Lysophospholipase-like protein 1 poses a mixed chemical problem. At the site considered here, loops expose backbone groups that can form hydrogen bonds, while greasy side chains lie among charges of both signs. A binder has to cover the nonpolar surface without stranding polar groups away from water.

The target sequence: MRTALPARGRPCAGAMGALWARRGRGVAGMAAIRRSVVSPSGRHTASLIFLHGSGDTGQGVRTWIKRILNQDMAFQHIKVIYPTAPARPYTPMNGATSTVWFDRYKICNDCPEHIESIDSMCQGLTDLINNEMKNGITKDRILIGGFSMGGGMAMHLAYRFHQDLAGVFALSSFLNKDSAVYEALKRNESVLPELFQCHGTADELVLYSWGEETNKMLKSLGVPTSLHTFPNLNHELNRTEIEELKTWILKKLPIEAEKSNE

The starting binder, a 118-residue nanobody: EVQLVESGGGLVQPGGSLRLSCAASGFISDAYAISWVRQAPGKGLEWIGRIWFSGSTKYNPSLQSLVTISRDNSKNTLYLQMNSLRAEDTATYYCARYDVRIDEFDYWGQGTTVTVSS

Predicted structure:
Amino acid sequence: MRTALPARGRPCAGAMGALWARRGRGVAGMAAIRRSVVSPSGRHTASLIFLHGSGDTGQGVRTWIKRILNQDMAFQHIKVIYPTAPARPYTPMNGATSTVWFDRYKICNDCPEHIESIDSMCQGLTDLINNEMKNGITKDRILIGGFSMGGGMAMHLAYRFHQDLAGVFALSSFLNKDSAVYEALKRNESVLPELFQCHGTADELVLYSWGEETNKMLKSLGVPTSLHTFPNLNHELNRTEIEELKTWILKKLPIEAEKSNE
Amino acid sequence: EVQLVESGGGLVQPGGSLRLSCAASGFISDAYAISWVRQAPGKGLEWIGRIWFSGSTKYNPSLQSLVTISRDNSKNTLYLQMNSLRAEDTATYYCARYDVRIDEFDYWGQGTTVTVSS
């Protein structure tokens, strides 16, 4: 049974592989994260979790990507999962309900994180990862990432709780200067998943300098990463960025030969 | 539902100041910015500037010394402060929501009219 506690004790891949059963079982709120899914056209051997920005939905970001590409982002072997954040009160909106992964005090990088809501959502998204593992997908065949707040959420989930994921991507995203991600990484000696990070220089909502500071800090703490800069791109996605992301996804999650000796 | 409602227009003398309000409801997303746009009688639309939920702003360079856009998130209200008003600032003033995901202004207010005359 379980008492796996997020954030406690064992952050690395081998320590977490064995368990889960019983605490907080199946409650409607967290166990019911809805998702939009693009199925692989062939055998499912890898999974990608794509987290939307604040106030959006899984279907919303999927439709956006489809508009950019003129088709869904789809793969022969990768299931693409677009979850929707459960709606919750959001402090920057004076407590109004919004589909956000976590609360924050204001939209800036120089204030404290709202760590309780971040950790609560990490528990919910861990259930999503565990569901993929129940279907035969090992963590080193799972990528997670997102746009804006979704990229911040992905960095928390991966670097604090699932350092054995195949990789992380963050598009127009940032971490606060005092982020718990940085504290988790300061004593880490394990190999860390690569971060694919993109940011537009004309981003008026999430300043390019916030993304740049995030990348520099993560790199200084041992994350393999590079920052892909897009001149004149605002708080938005474009085709070049998404095509580069697709190339990186295939590099991290290559098609595998069928298992022999099964 | 998304609603944008402007208010605060009226008659003002040349050299005067006026603050317009835009009550905005029904949207909370980092995909949206709100613009102020004006239309003088018999003229086309002129973009004044925009503001993101965070408070970050950008202005039409020809107007930026004359206007300030701000927001009060506790009231879901945006403001356009206009100073040193002249007759050519007579127009209907709109707030409009820009959605980056579709590259369009998808909701407009009904407008509020400012008349600058002596």

Every structure and every verdict on binding here comes from computation, with nothing measured. Residues are numbered sequentially along each chain, not by an antibody scheme. Swaps always refer to the binder, and each variant is compared with its parent, the best design so far.

Binder S54, in CDR2, rests against target I107. Does S54W make this nanobody a better binder?

Result: No, it is predicted to be a worse one. The variant cannot be placed reliably on the target, so no contacts explain the loss. Tryptophan may simply be too bulky here.

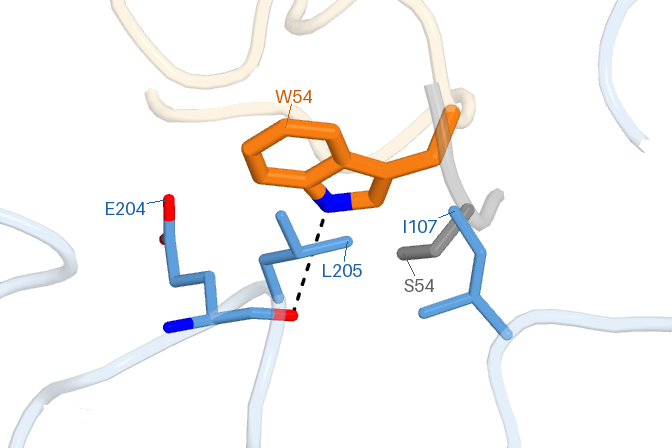
S54W, with the old side chain in gray, the new one in orange, and target I107, E204 and L205 in blue. Dashes in these pictures mark polar contacts in a single prediction; some don't hold up in repeat predictions, and the text doesn't count them.

Binder D30, in CDR1, touches target G53, S54 and L205, and hydrogen bonds to the target's S148 and S54 backbone. Is D30T likely to strengthen binding?

Result: No, it is expected to weaken it greatly, and no dependable pose emerges. Threonine is neutral and branches close to the backbone, so it probably cannot reproduce aspartate's polar fit.

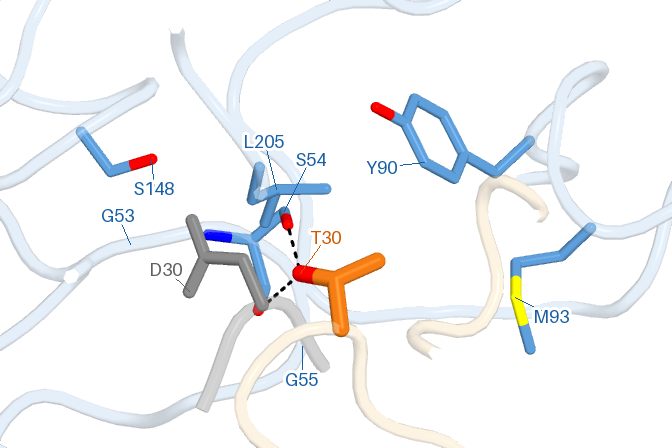
D30T among target G53, S54, S148 and L205.

Binder I28, in CDR1, touches target M93. Binder W52, in CDR2, lies against target E204, L205 and H235 and hydrogen bonds to E204. How does a variant with I28N and W52R bind compared with the parent?

Result: Far more weakly, in the prediction, and its placement is uncertain. Both swaps give up hydrophobic surface, a plausible cost, but their effects cannot be separated.

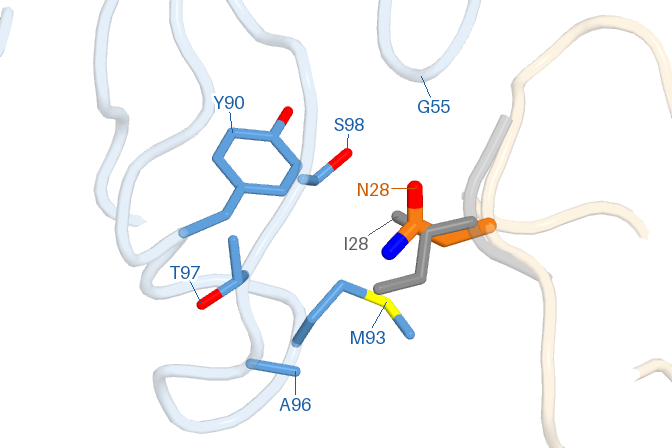
I28N laid onto the parent's pose, near target M93, A96 and S98.

Binder S29, in CDR1, touches target G55 and hydrogen bonds to the backbone of target S54. Does S29Y make a better binder?

Result: No, predicted binding is about the same, so the parent stays. The pose shifts, and tyrosine keeps the G55 contact without the hydrogen bond, which suggests that this bond is dispensable.

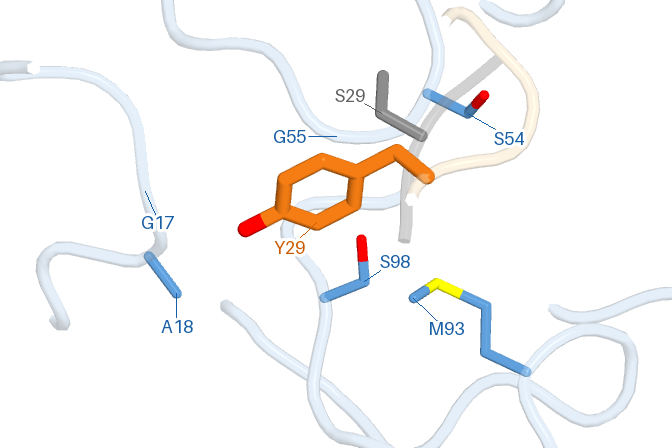
S29Y near target S54, G55 and M93, with the old binder laid onto the new pose.

Binder D30 bonds to target S54 and S148, binder W52 covers target E204, L205 and H235, and CDR3's I102 leans on target R67. Are D30T, W52D and I102D together likely to strengthen binding?

Result: No, they are predicted to weaken it sharply, leaving no trustworthy pose. D30T was already very costly alone, so this says little about the two new aspartates.

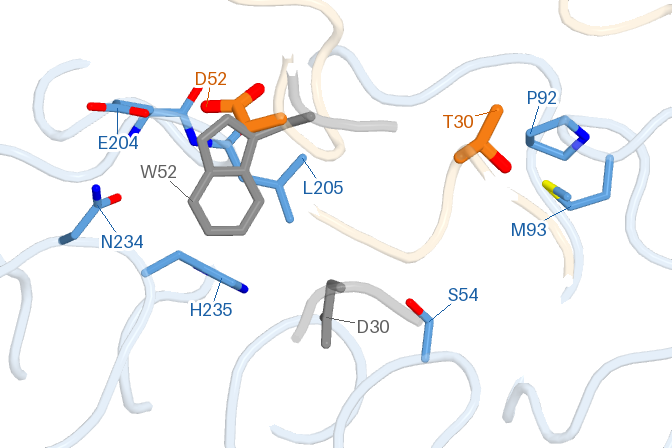
D30T and W52D laid onto the parent's pose, near target S54, E204, L205 and H235.

Binder I102 offers only a hydrocarbon side chain to target R67. How does the variant with I102E alone compare with the parent?

Result: It is predicted to bind far more tightly and becomes the parent. Glutamate forms a salt bridge with the positively charged R67, a likely source of the gain. The pose also shifts: binder V100 trades target W64 for N234, binder D30 leaves target L205, and binder W52 leaves target H235.

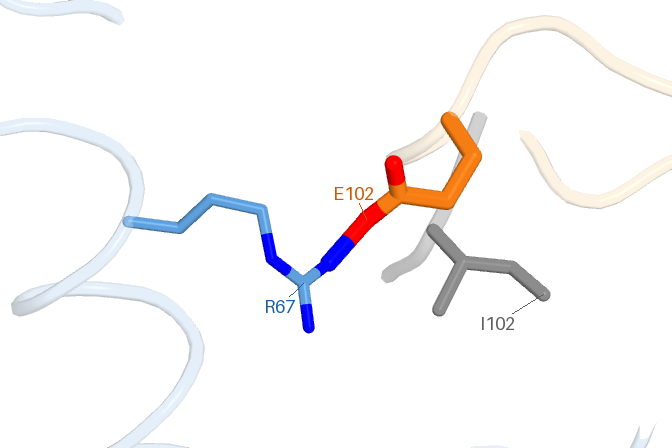
I102E beside target R67, with the old binder laid onto the new pose.

Binder D106, in CDR3, has no consistent contact with the target. Does D106G improve the binder?

Result: No, the prediction is much worse. Glycine finds no steady partner either, but the pose moves. Binder D30 gains a hydrogen bond to target S54 while losing G53 and H235, and binder V100 loses target N234. Glycine may loosen CDR3 and disturb the interface indirectly.

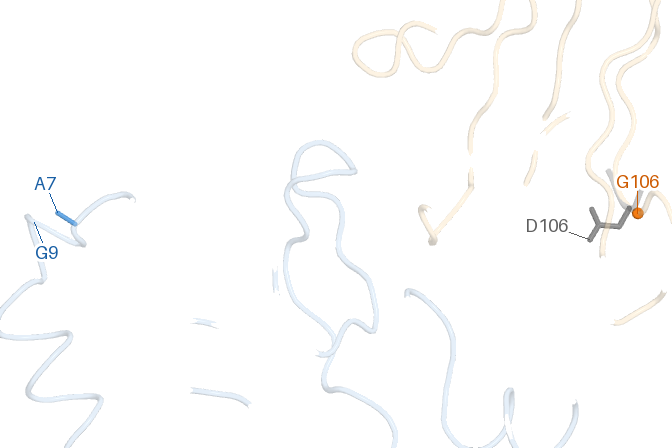
D106G with target A7 and G9.

Binder D103, also in CDR3, likewise lacks a steady target partner. Is D103S likely to strengthen binding?

Result: No, computed binding is far weaker. Serine just brushes target E236, and binder V100 loses target N234. Yet binder D30 gains contact with target L205 and a hydrogen bond to target S54, and binder K58 forms a salt bridge with target E204. These contacts do not explain the drop.

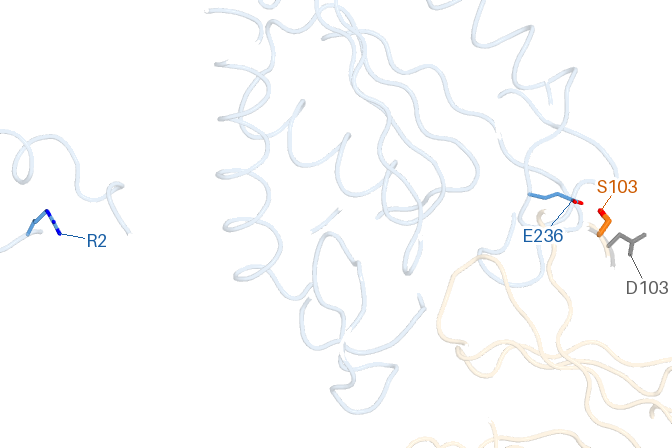
D103S with target R2 and E236.

Binder A31, in CDR1, has no steady contact, CDR2's F53 sits against target P92 and I107, and binder E102 pairs with target R67. How does a variant with A31P, F53I and E102I compare with the parent?

Result: It binds more tightly in the prediction, and all three swaps carry forward. Proline meets target G55, binder I53 grazes target P92, M93 and I107, and binder I102 rests on R67 without the salt bridge. In the shifted pose, binder F27 and S29 reach target M93 and binder K58 bonds to the target's A202 backbone, while binder S29 and D30 lose some contacts with target G53 through G55. The new seating may outweigh the lost charge pair, though no single swap can take the credit.

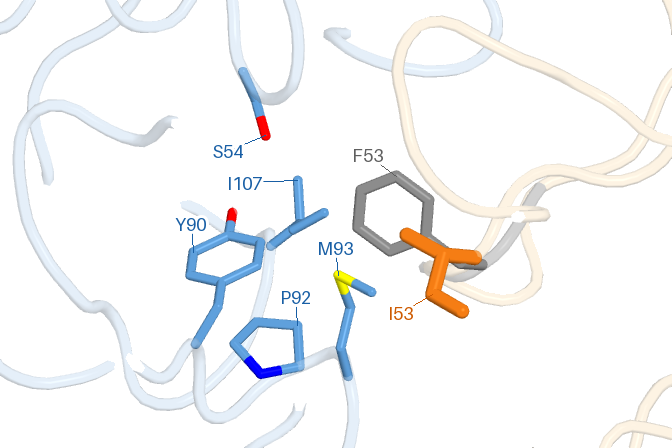
F53I among target P92, M93 and I107.

Binder S29 now touches target M93, and binder P31 touches target G55. Do S29A and P31S make a better binder?

Result: No, a far worse one is predicted, with no reliable pose. Since position 29 tolerated tyrosine earlier, losing proline's rigidity or nonpolar surface is a reasonable suspect, but neither swap is tested alone.

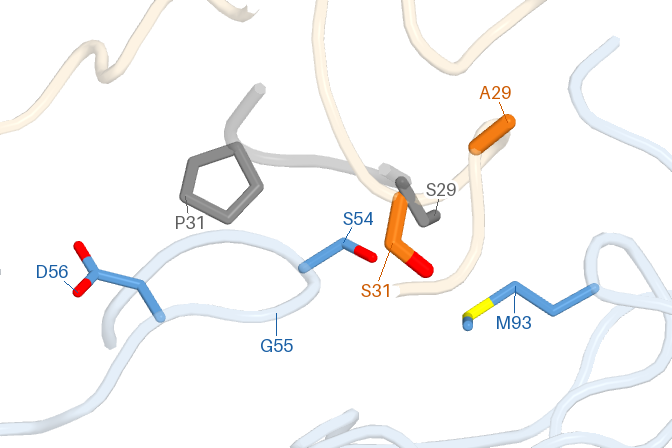
P31S and S29A laid onto the parent's pose, near target G55, D56 and M93.

In CDR1, F27 contacts target M93 and binder P31 contacts target G55, while CDR3's V100 lies against target W64 and E236. Are F27W, P31I and V100L likely to strengthen binding?

Result: No, they are expected to weaken it greatly. Binder W27 finds no steady partner, I31 reaches target W64, and the new leucine touches target H235 and E236. As the pose shifts, binder S29 moves from target M93 to G55, binder D30 regains bonds to the target's S54 backbone, and binder K58 loses its links to target A202 and E204. The larger side chains may together unseat the binder.

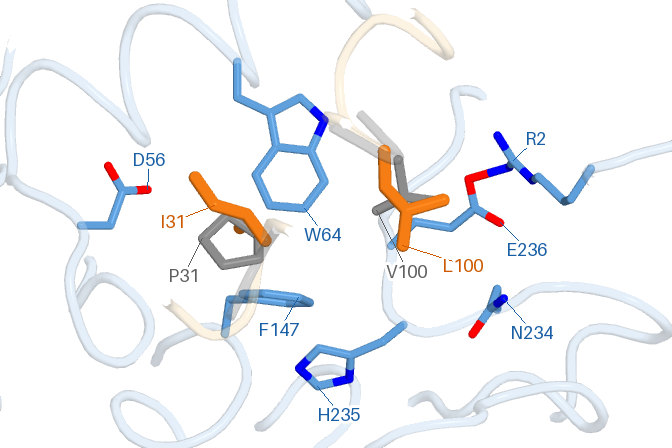
V100L and P31I near target W64, H235 and E236, with the old binder laid onto the new pose.

The parent's P31 touches target G55, and its D103 has no steady partner. How does a variant with P31L and D103S compare?

Result: It is predicted to bind more tightly and becomes the parent. Leucine settles against target D56 and W64, while serine skims target E236. The pose shifts, bringing binder I28 against target M93, A96 and S98, with a backbone hydrogen bond to S98. Binder F27 and S29 leave M93, and binder K58 loses its bond to target A202. Leucine against an aromatic ring is an appealing explanation, especially as D103S alone hurt an earlier parent, but P31L is never isolated.

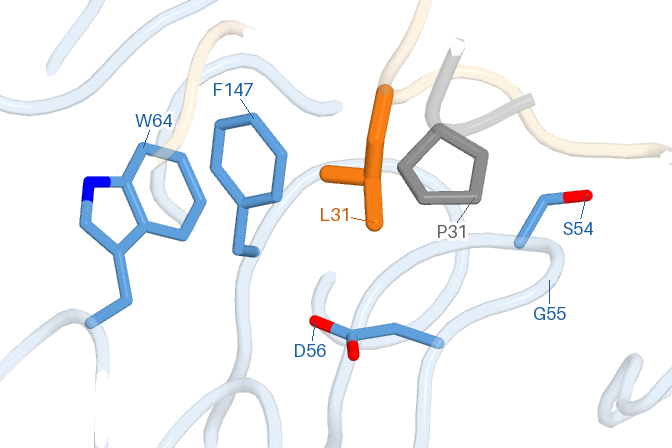
P31L among target G55, D56, W64 and F147.

Binder R50, in CDR2, forms a salt bridge with target E204, and binder I102 leans on target R67. Do R50E and I102V improve the binder?

Result: No, they make it much worse in the prediction, and the pose is unresolved. Replacing an attractive charge pair with two acids is the likeliest problem, though the shorter valine may contribute.

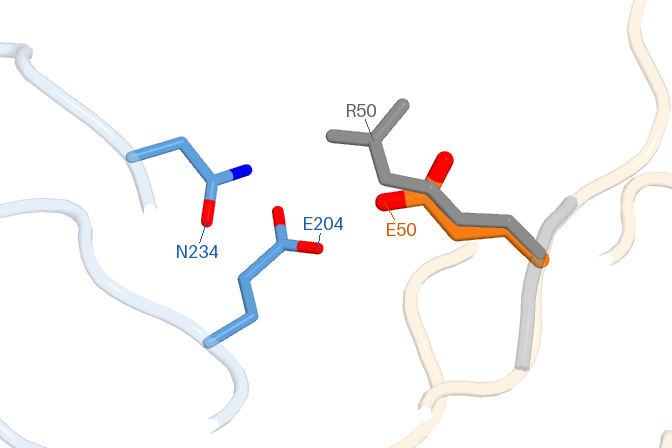
R50E laid onto the parent's pose, near target E204 and N234.

In CDR2, I53 contacts target M93 and I107, while binder K58 lies along target E204. Are I53D and K58Y likely to strengthen binding?

Result: No, modelled binding falls steeply, with no credible placement. Either swap could be responsible: one brings a charge to a greasy patch, and the other removes a positive charge beside an acid.

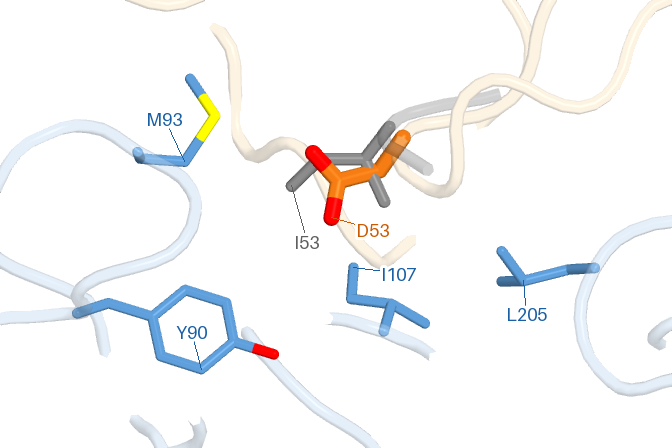
I53D laid onto the parent's pose, among target Y90, M93, I107 and L205.

Binder S29 and D30 both bond to the target's S54 backbone and touch its G55 and L205, respectively. CDR3's R101 forms a salt bridge with target D56 and rests on target W64. How does a variant with S29F, D30S and R101K compare with the parent?

Result: Its predicted binding is far weaker. Lysine keeps both of arginine's contacts, but phenylalanine only grazes target M93 and binder S30 holds nothing steadily. In the shifted pose, binder I28 loses target A96 and its bond to S98, and binder I53 loses target I107. Losing aspartate is the leading suspect, in keeping with D30T.

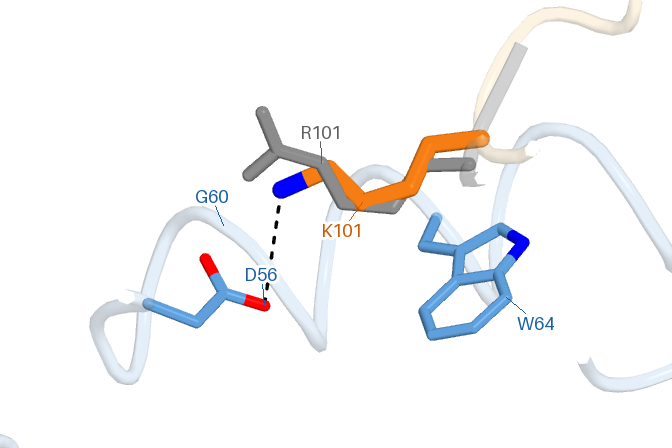
R101K beside target D56, G60 and W64.

Binder I28 sits against target M93, A96 and S98, binder V100 touches target W64, and binder S103 brushes target E236. Do I28N, V100N and S103H make a better binder?

Result: No, the computation favors the parent by a wide margin. The new side chains all make hydrogen bonds, respectively to the target's T97 backbone, H235 backbone and E236. However, their predecessors' contacts with A96 and W64 vanish, and binder framework residues N73 and S74 stop pressing on target M93 and N94. The new bonds probably fail to repay the lost packing and the cost of shedding water.

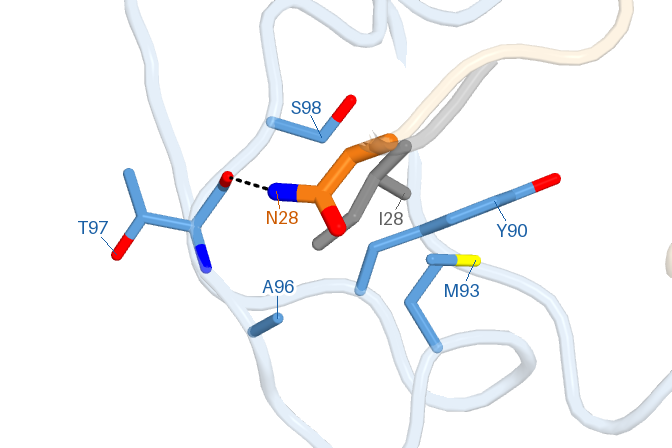
I28N among target M93, A96, T97 and S98.

Binder K58 lies against target E204, without a salt bridge in this parent. Is K58M likely to strengthen binding?

Result: No, it is predicted to weaken it severely, and no firm pose emerges. Methionine is similarly long and flexible but uncharged, which suggests that lysine's charge matters even without a direct bridge. That would also fit the variant containing K58Y.

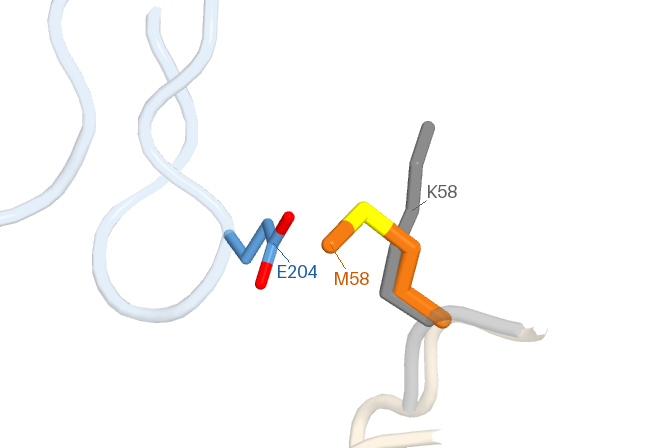
K58M laid onto the parent's pose, beside target E204.

The best design overall is the one produced by P31L and D103S. It differs from the start by A31L, F53I and D103S, is predicted to bind far better, and has a confidently modelled interface.

Its sequence: EVQLVESGGGLVQPGGSLRLSCAASGFISDLYAISWVRQAPGKGLEWIGRIWISGSTKYNPSLQSLVTISRDNSKNTLYLQMNSLRAEDTATYYCARYDVRISEFDYWGQGTTVTVSS

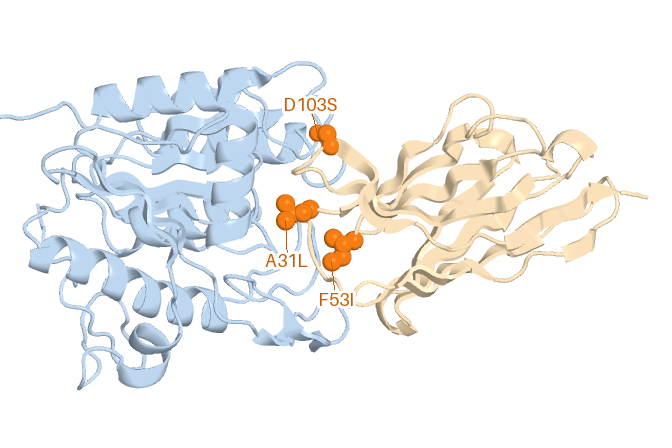
The final complex, with the target in pale blue, the binder in pale orange, and the side chains that differ from the start as orange spheres.

The predictions favor a binder with polar anchors surrounded by moderately sized hydrophobic side chains. One anchor is aspartate at binder position 30, against the target's S54 loop. Another is the CDR2 cluster around target E204, where R50 and K58 supply positive charge, W52 supplies an aromatic face and a hydrogen bond, and S56 bonds to the backbone. Single swaps support D30 and K58, while the evidence for R50 and W52 comes from combinations. In CDR3, R101 adds a positive charge opposite target D56.

Around these anchors, the favored design puts binder I28 and I53 on target M93, and binder L31 and V100 on target W64. Target R67 accepts isoleucine at binder position 102, although glutamate does far better in the only direct comparison and is untested in the final design.

The predictions argue against replacing binder D30, removing positive charge near target E204, putting tryptophan at binder position 54 or glycine at 106, and trading hydrophobic packing for extra hydrogen bonds. They also favor judging each swap in context, since D103S is costly alone in one parent yet belongs to the best design.